# Nanobody swaps against a PqqD family protein

Target, a PqqD family protein: MGGLAVGRLSLDTRVSQNPEVVSREVEGEFVLLDLESATYFGLNQVGSRVWTLVSELGSLRKVCEAMEREYAVPREQLERDVLSLARELRDKGLLVVARDGP

Starting nanobody binder, numbered sequentially: QVQLAESGGGLVQPGGSLRLSCSASGGTFSFYDLGWYRQAPGKQRELVASIISFLGRRTNYADSVKGRFTISRDNVEKRVYLEMNNLKPEDTAVYYCNARGFIDSYWGQGTQVTVSS

Co-folded model of the target and the binder:
């Protein structure tokens, strides 16, 4: 069985919101604006919760711990989905990998 | 990245029933908000039913179908269903499966439902 931390992001990767992204919450969902590209992104409710928790906790593992209390979903599935979202956000430049806590 | 395929449409008499199915491939299906929309010729596409992700599993229905249609999802098989009962001619439309992922939204190709005698 291959490892979940295959070369890119793992639960131990430290992450933060890209400071050049402006966000606005409307009815529990965020709209994100990347000022550099002038591109808008909409997050669904779950994605918006991950976005908020990243800013509060800085650790994907802690994000999963917090969401496990809020969602009735198996922990392993939650971890896969949080990692998938984090990769999507990073690939779009919305989430950045923090090196050593600058 | 997510592909959706609807099935189960067809011709049915008024008062009849149909069950639509939509299969998904790719993506993180269990966290998607899912819905069925319909579009009759010359009309705007309208929401028929939606079911949000695991947070409470809330469903929402258009007033015109409430009590007759039921949306459900199977996260293991990556499917969303629309059970349609007591069908009326005004239900005739192309029905589309929709998945709203974390960032992007995905649509199926549609399946025709025709309610006619």
């Amino acid at each position: 069985m291959g490892g979940l931390a295959v070369g890119r992001l793992s639960l131990d990767t430290r992450v933060s919101q890209n400071p050049e992204v402006v966000s606005r919450e409307v009815e529990g969902e965020f709209v994100l604006l990347d000022l550099e590209s002038a591109t808008y992104f909409g997050l669904n409710q779950v994605g918006s919760r991950v976005w908020t928790l990243v800013s509060e906790l800085g650790s994907l593992r802690k994000v999963c711990e917090a969401m496990e209390r809020e969602y009735a979903v198996p922990r392993e599935q939650l971890e896969r989905d949080v990692l998938s979202l984090a990769r999507e956000l990073r690939d779009k430049g919305l989430l950045v990998v923090a090196r050593d806590g600058p | 990245q997510v592909q959706l395929a609807e099935s189960g449409g067809g011709l049915v008499q008024p008062g009849g029933s149909l069950r639509l199915s939509c299969s998904a491939s790719g993506g993180t299906f269990s966290f998607y908000d899912l819905g069925w929309y319909r579009q009759a010729p010359g009309k705007q596409r309208e929401l028929v039913a939606s079911i949000i992700s695991f947070l409470g599993r809330r469903t929402n229905y258009a007033d015109s179908v409430k009590g007759r249609f039921t949306i459900s999802r199977d996260n293991v098989e990556k499917r969303v269903y629309l059970e349609m009962n007591n069908l009326k001619p005004e239900d005739t439309a192309v029905y589309y499966c929709n998945a709203r992922g974390f960032i992007d939204s995905y649509w199926g190709q549609g399946t025709q439902v025709t309610v006619s005698s």

All structures and outcomes here are computed predictions, not measurements.

## Ile52 to Arg, Ser53 to Asn, Leu55 to Asp

Q: Should these swaps in the binder's CDR2 loop strengthen or weaken the complex?

A: They are predicted to strengthen it greatly, and this variant becomes the working design. The old residues only brush the target. Arg52 now forms a salt bridge with target Glu29 and Asn53 hydrogen-bonds to target Gln45, while Asp55 makes no lasting contact. The polar pairings plausibly help, though no swap is isolated.

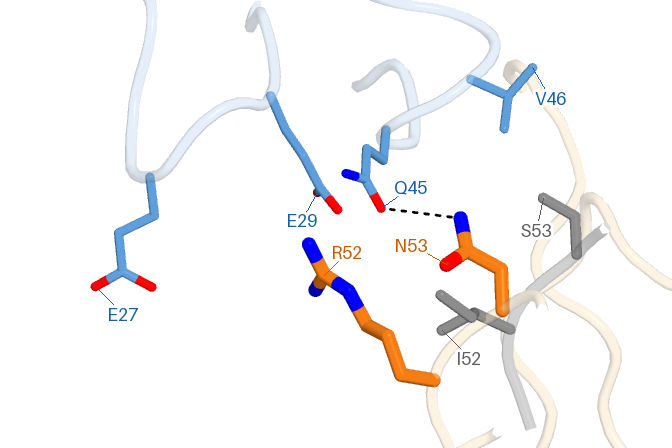
Ser53 to Asn and Ile52 to Arg (old side chains gray, new orange), with target Glu29 and Gln45 (blue). These views use one predicted model apiece and draw its polar contacts as dashes; only those that persist from model to model count as bonds in the text.

## Thr28 to Asn, Asn53 to Ala, Phe102 to Asn

Q: Could these swaps weaken the predicted interaction?

A: Unlikely; they should strengthen it, and all three join the working design. As the binder shifts, CDR1 residue 28 trades hydrogen bonds with target Gln77 and Asp81 for ones with Ser84 and Glu88. Ala53 gives up target Gln45 to rest against Val46. In CDR3, Asn102 packs less widely than phenylalanine, but its side chain bonds to the backbone of target Asn44. The credit cannot be divided.

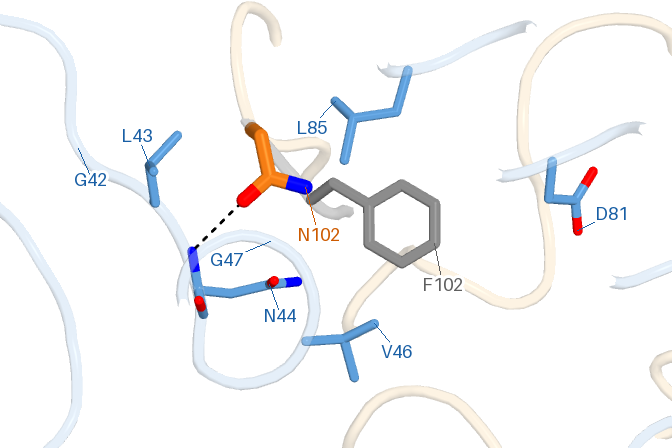
Phe102 to Asn, with target Leu43, Asn44 and Leu85.

## Phe29 to Val, Asp33 to Ser, Phe54 to Met

Q: What would you expect these swaps to do to binding?

A: Probably weaken it sharply. No reliable complex is predicted, so the new contacts are unknown. Beforehand, CDR1's Phe29 grazes target Asp81, Asp33 lies against target Asn44, and Phe54 covers a hydrophobic target patch of Val46, Met67, Tyr71, Val73 and Leu78.

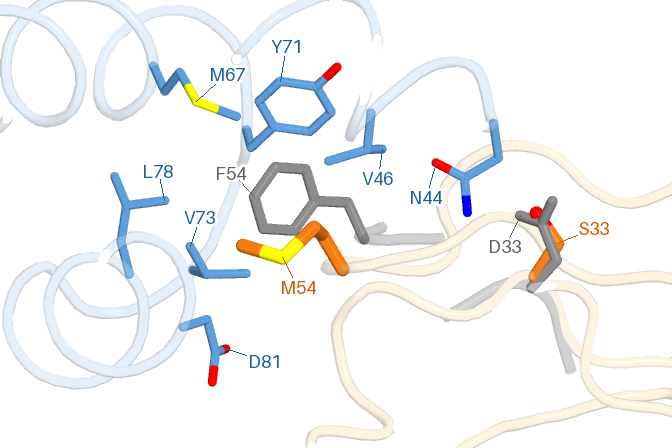
Phe54 to Met and Asp33 to Ser, with target Asn44, Val46 and Tyr71.

## Asn28 to Thr, Asn102 to Met, Ile103 to Leu

Q: Does this variant enhance predicted binding?

A: No, it reduces it. The binder shifts, and Thr28 returns to target Gln77 and Asp81. Met102 packs more widely but bonds to target Asn44 only through its backbone, while Leu103 leaves target Phe41 and Leu89 for neighboring residues. Losing both amide side chains may outweigh the new packing.

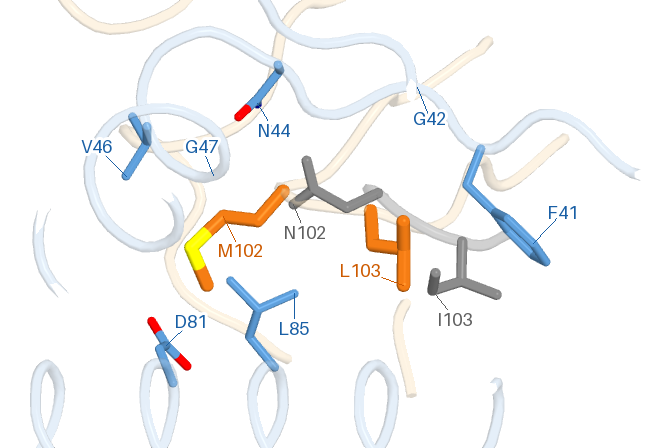
Asn102 to Met and Ile103 to Leu, with target Phe41, Asn44 and Leu85.

## Phe29 to Tyr, Phe54 to Tyr, Arg58 to Ser

Q: Do these swaps strengthen or weaken the modelled complex?

A: They weaken it. Binder positions 29 and 58 lose only marginal contacts. Tyr54 hydrogen-bonds to target Asp81 but leaves Met67, and the binder moves. That may be the cost, since Asn28 loses its bond to target Glu88 and its packing against Ser84 and Leu85.

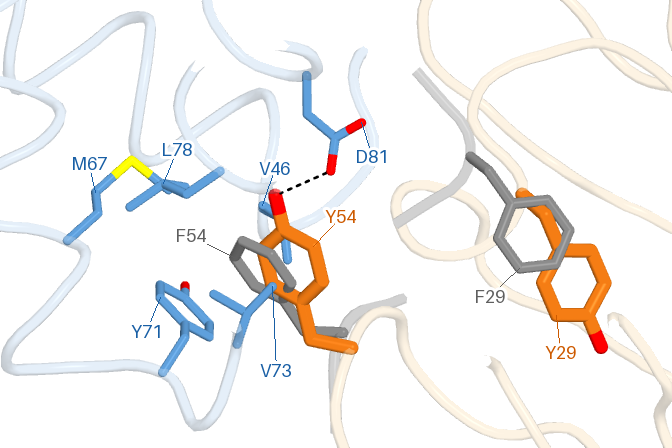
Phe54 to Tyr and Phe29 to Tyr, with target Met67, Tyr71 and Asp81.

## Asn102 to Val

Q: Could Asn102 to Val weaken the predicted interaction?

A: Yes, it likely does. Valine still touches target Leu85 and pairs backbone to backbone with Asn44, but loses Leu43. Its side chain cannot hydrogen-bond, suggesting that asparagine's amide matters here.

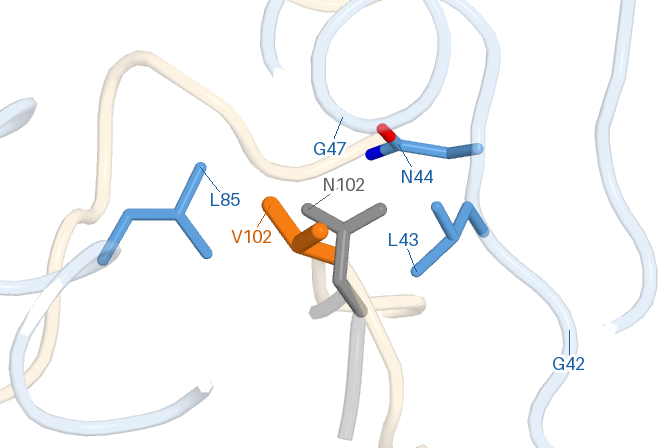
Asn102 to Val, with target Leu43, Asn44 and Leu85.

## Phe29 to Tyr, Phe54 to Leu, Ile103 to Met

Q: What effect on binding, if any, would you expect?

A: Probably a weakening. Met103 adds a backbone hydrogen bond with target Gly42, but Leu54 no longer reaches target Met67 or Leu78, and Tyr29 finds no stable partner. Binder Asn28 and Ser30 also lose hydrogen bonds, perhaps outweighing the CDR3 gain.

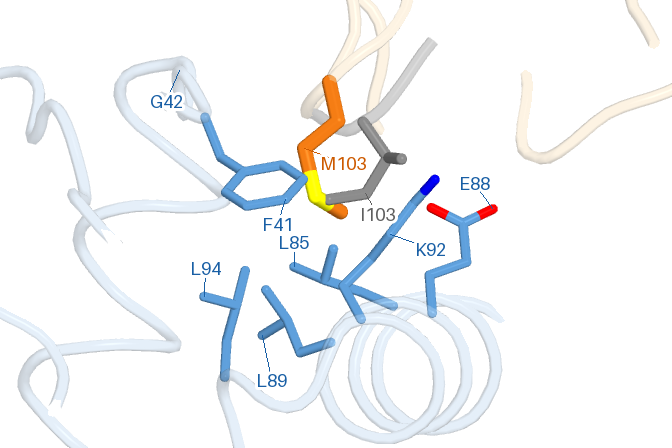
Ile103 to Met, with target Phe41, Gly42 and Lys92.

## Asn28 to Ser, Phe29 to Lys, Phe54 to Ile

Q: Is this variant expected to enhance binding?

A: No, predicted binding falls steeply. The shorter Ser28 loses the bonds to target Ser84 and Glu88, and Ile54 covers less of the hydrophobic patch; either could contribute. Lys29, like phenylalanine, only skims target Asp81.

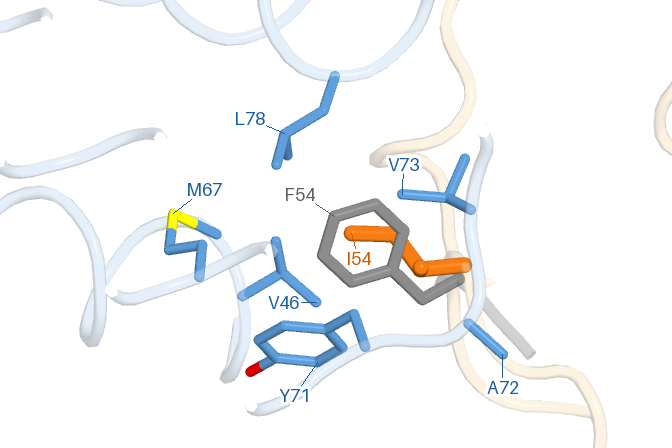
Phe54 to Ile, with target Val46, Tyr71 and Val73.

## Asn28 to Leu, Arg58 to Glu, Ile103 to Val

Q: Is the predicted complex stronger or weaker with these swaps?

A: Much weaker. Leu28 lies along the same target helix as asparagine but cannot make its hydrogen bonds. The smaller Val103 loses target Leu89, and Glu58 loses a faint contact with target Gln45. Packing alone may not suffice at position 28, though the other swaps cloud that reading.

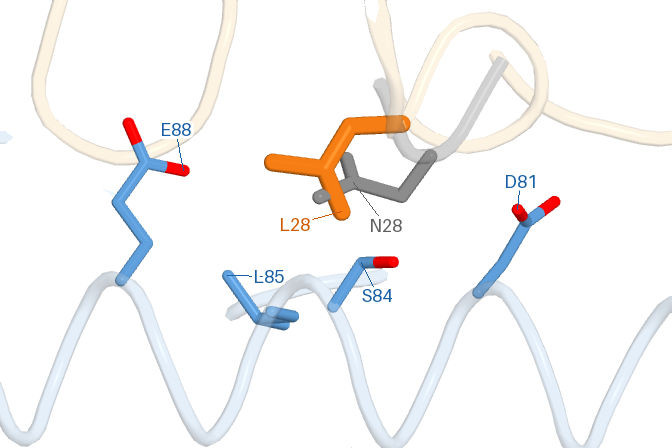
Asn28 to Leu, with target Asp81, Ser84, Leu85 and Glu88.

## Asp33 to Ser

Q: Could Asp33 to Ser alone weaken the modelled interaction?

A: Yes, severely, leaving no dependable binding geometry. Asp33 touches target Asn44 and sits near the like-charged target Glu29, so removing its charge might seem helpful. The contacts do not explain so large a loss.

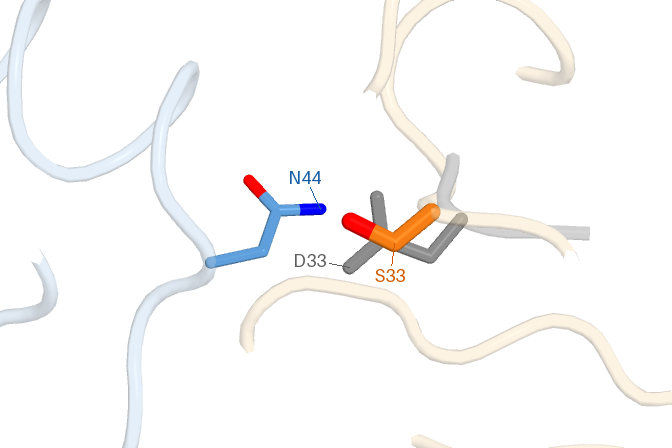
Asp33 to Ser, with target Asn44.

## Ser30 to Tyr, Arg52 to Gln, Ile103 to Trp

Q: How would you expect binding to respond?

A: It probably weakens greatly. Trp103 packs broadly and bonds to target Glu88. However, Tyr30 in CDR1 forfeits serine's hydrogen bonds to target Asp81, and neutral Gln52 loses the salt bridge with target Glu29. Added bulk apparently cannot replace those pairings.

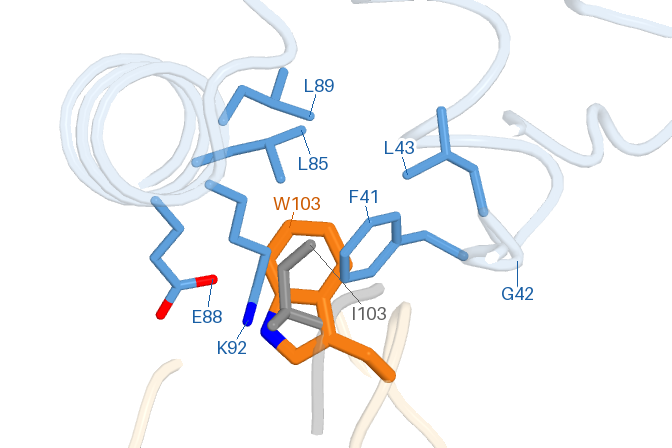
Ile103 to Trp, with target Leu43, Glu88 and Lys92.

## Asn28 to Gly, Phe54 to Tyr, Arg100 to Gln

Q: Does this variant improve computed binding?

A: No, it reduces it. Gly28 has no side chain to bond with target Ser84 or Glu88. Tyr54 bonds to the backbone of target Ala72 but covers less of the hydrophobic patch. Both losses may matter, while CDR3 residue 100 only grazes target Asn44 either way.

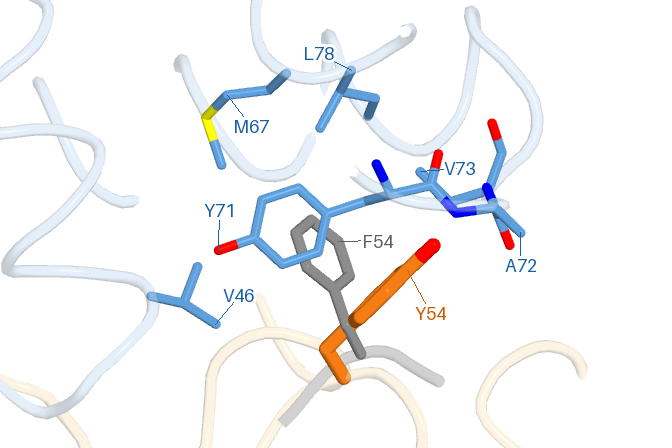
Phe54 to Tyr, with target Tyr71, Ala72 and Val73.

## Phe54 to Tyr

Q: Does Phe54 to Tyr alone strengthen or weaken the predicted complex?

A: It weakens it markedly. The added hydroxyl bonds to target Asp81, but the ring leaves Val46 and Met67. The binder shifts and Asn28 loses target Ser84, so the new bond may come at the expense of the overall fit.

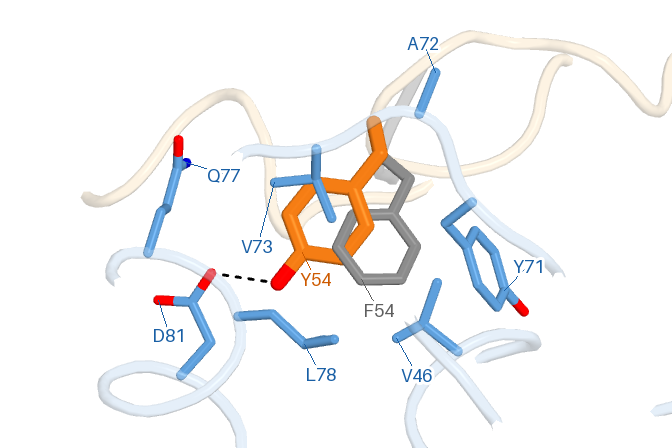
Phe54 to Tyr, with target Val46, Leu78 and Asp81.

## Asn102 to Lys

Q: Could Asn102 to Lys weaken the computed interaction?

A: Yes, drastically, and the binder cannot be placed with confidence. A long, charged side chain may fit poorly where asparagine nestles against target Leu43, Leu85 and the Asn44 backbone.

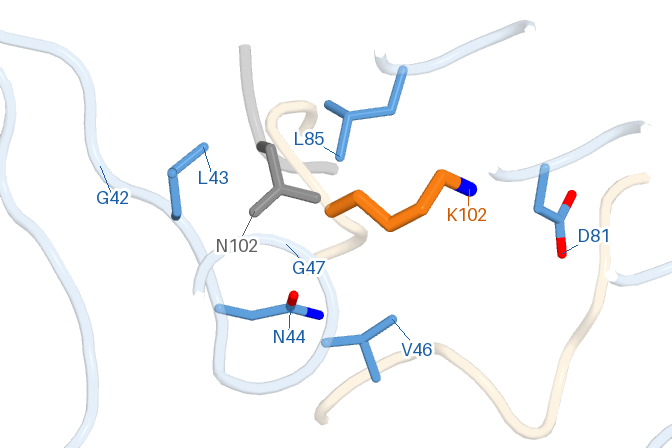
Asn102 to Lys, with target Leu43, Asn44 and Leu85.

## Asp33 to Asn, Arg100 to Tyr, Asn102 to Arg

Q: What would you expect this trio to do to binding?

A: Probably weaken it greatly; no trustworthy arrangement emerges. All three original residues lie by target Asn44, Arg100 only loosely. Positions 33 and 102 are each sensitive alone, so either could be responsible.

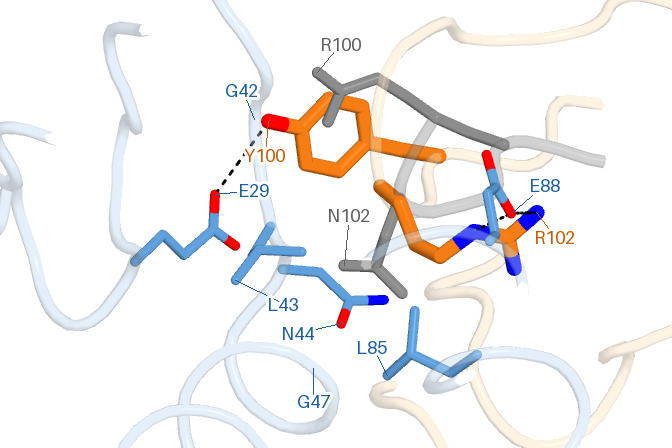
Asn102 to Arg and Arg100 to Tyr, with target Glu29, Asn44 and Leu85.

## Asn28 to Tyr, Arg100 to Thr, Asn102 to Tyr

Q: Does this variant enhance modelled binding?

A: No, it reduces it sharply, and the interface becomes uncertain. Bulky rings replace the amides bonded to target Ser84, Glu88 and Asn44, a likelier cause than losing Arg100's light contact.

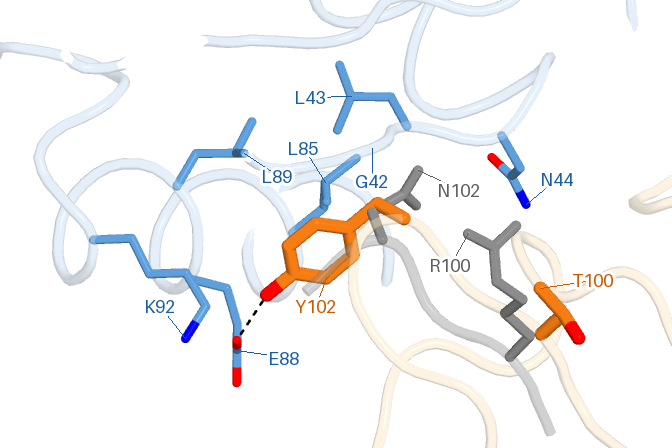
Asn102 to Tyr and Arg100 to Thr, with target Asn44, Leu85 and Glu88.

## Gly27 to Tyr, Ser30 to Asn, Asp33 to Ser

Q: Should these CDR1 swaps strengthen or weaken the complex?

A: A large weakening is predicted, with no credible placement of the binder. Beforehand, Gly27 brushes target Asp81 and Ser84, and binder Ser30 bonds to that aspartate. Asp33 to Ser does similar damage alone, so the other swaps cannot be judged.

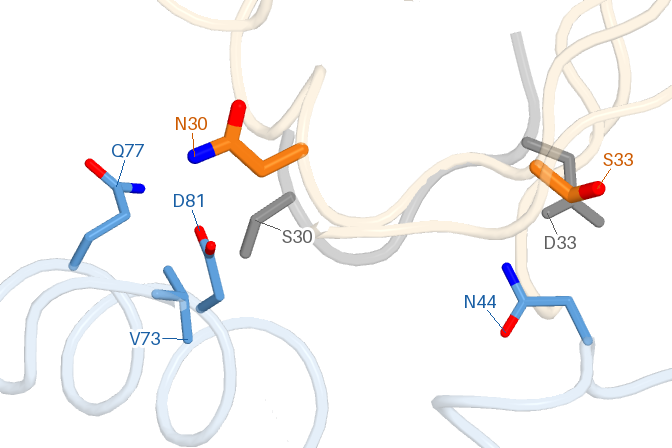
Ser30 to Asn and Asp33 to Ser, with target Asn44 and Asp81.

## Phe54 to Asn

Q: Could Phe54 to Asn weaken the predicted interaction?

A: Unlikely; it should strengthen it, and the swap enters the working design. Asn54 gives up the hydrophobic patch to touch and hydrogen-bond with target Gln45. Unlike tyrosine alone, it gains a polar partner without shifting the binder, which may explain the difference.

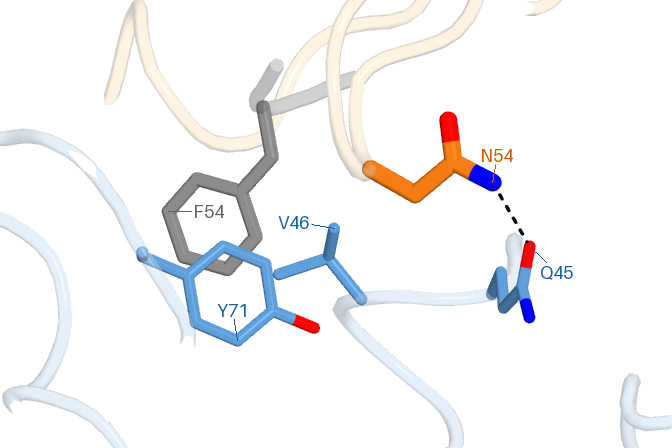
Phe54 to Asn, with the old binder overlaid on the new pose beside target Gln45, Val46 and Tyr71.

## The resulting design

The best design overall carries Thr28 to Asn, Ile52 to Arg, Ser53 to Ala, Phe54 to Asn, Leu55 to Asp and Phe102 to Asn. It is predicted to bind far better than the start, with a confidently modelled interface.

Final sequence: QVQLAESGGGLVQPGGSLRLSCSASGGNFSFYDLGWYRQAPGKQRELVASIRANDGRRTNYADSVKGRFTISRDNVEKRVYLEMNNLKPEDTAVYYCNARGNIDSYWGQGTQVTVSS

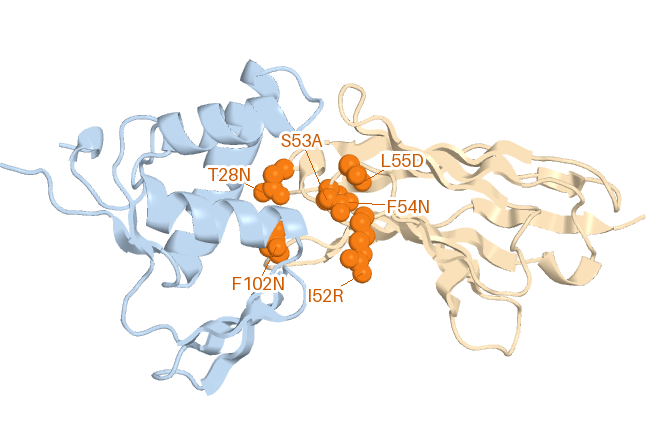
The final complex, with the target pale blue, the binder pale orange and side chains that differ from the start as orange spheres.

## What this target wants

The predictions favor compact hydrogen-bonding side chains around a few hydrophobic contacts. In CDR1, Asn28 and Ser30 engage the target helix at Ser84 and Asp81. Binder Phe31, never swapped, lies among target Val46, Met67, Leu78, Val82 and Leu85. Binder Asp33 is favored for unclear reasons.

In CDR2, the favored combination is a positive Arg52 facing target Glu29, a small Ala53 against target Val46 and an amide at 54 for target Gln45; only the last is tested alone. In CDR3, Asn102 bonds to target Asn44, while hydrophobic Ile103 meets target Phe41 and Lys92.

The predictions disfavor replacing binder Asp33, tyrosine at 54, and valine or lysine at 102. Combinations that remove Asn28, Ser30, Arg52 or Ile103 also fare worse, even when they add contacts elsewhere.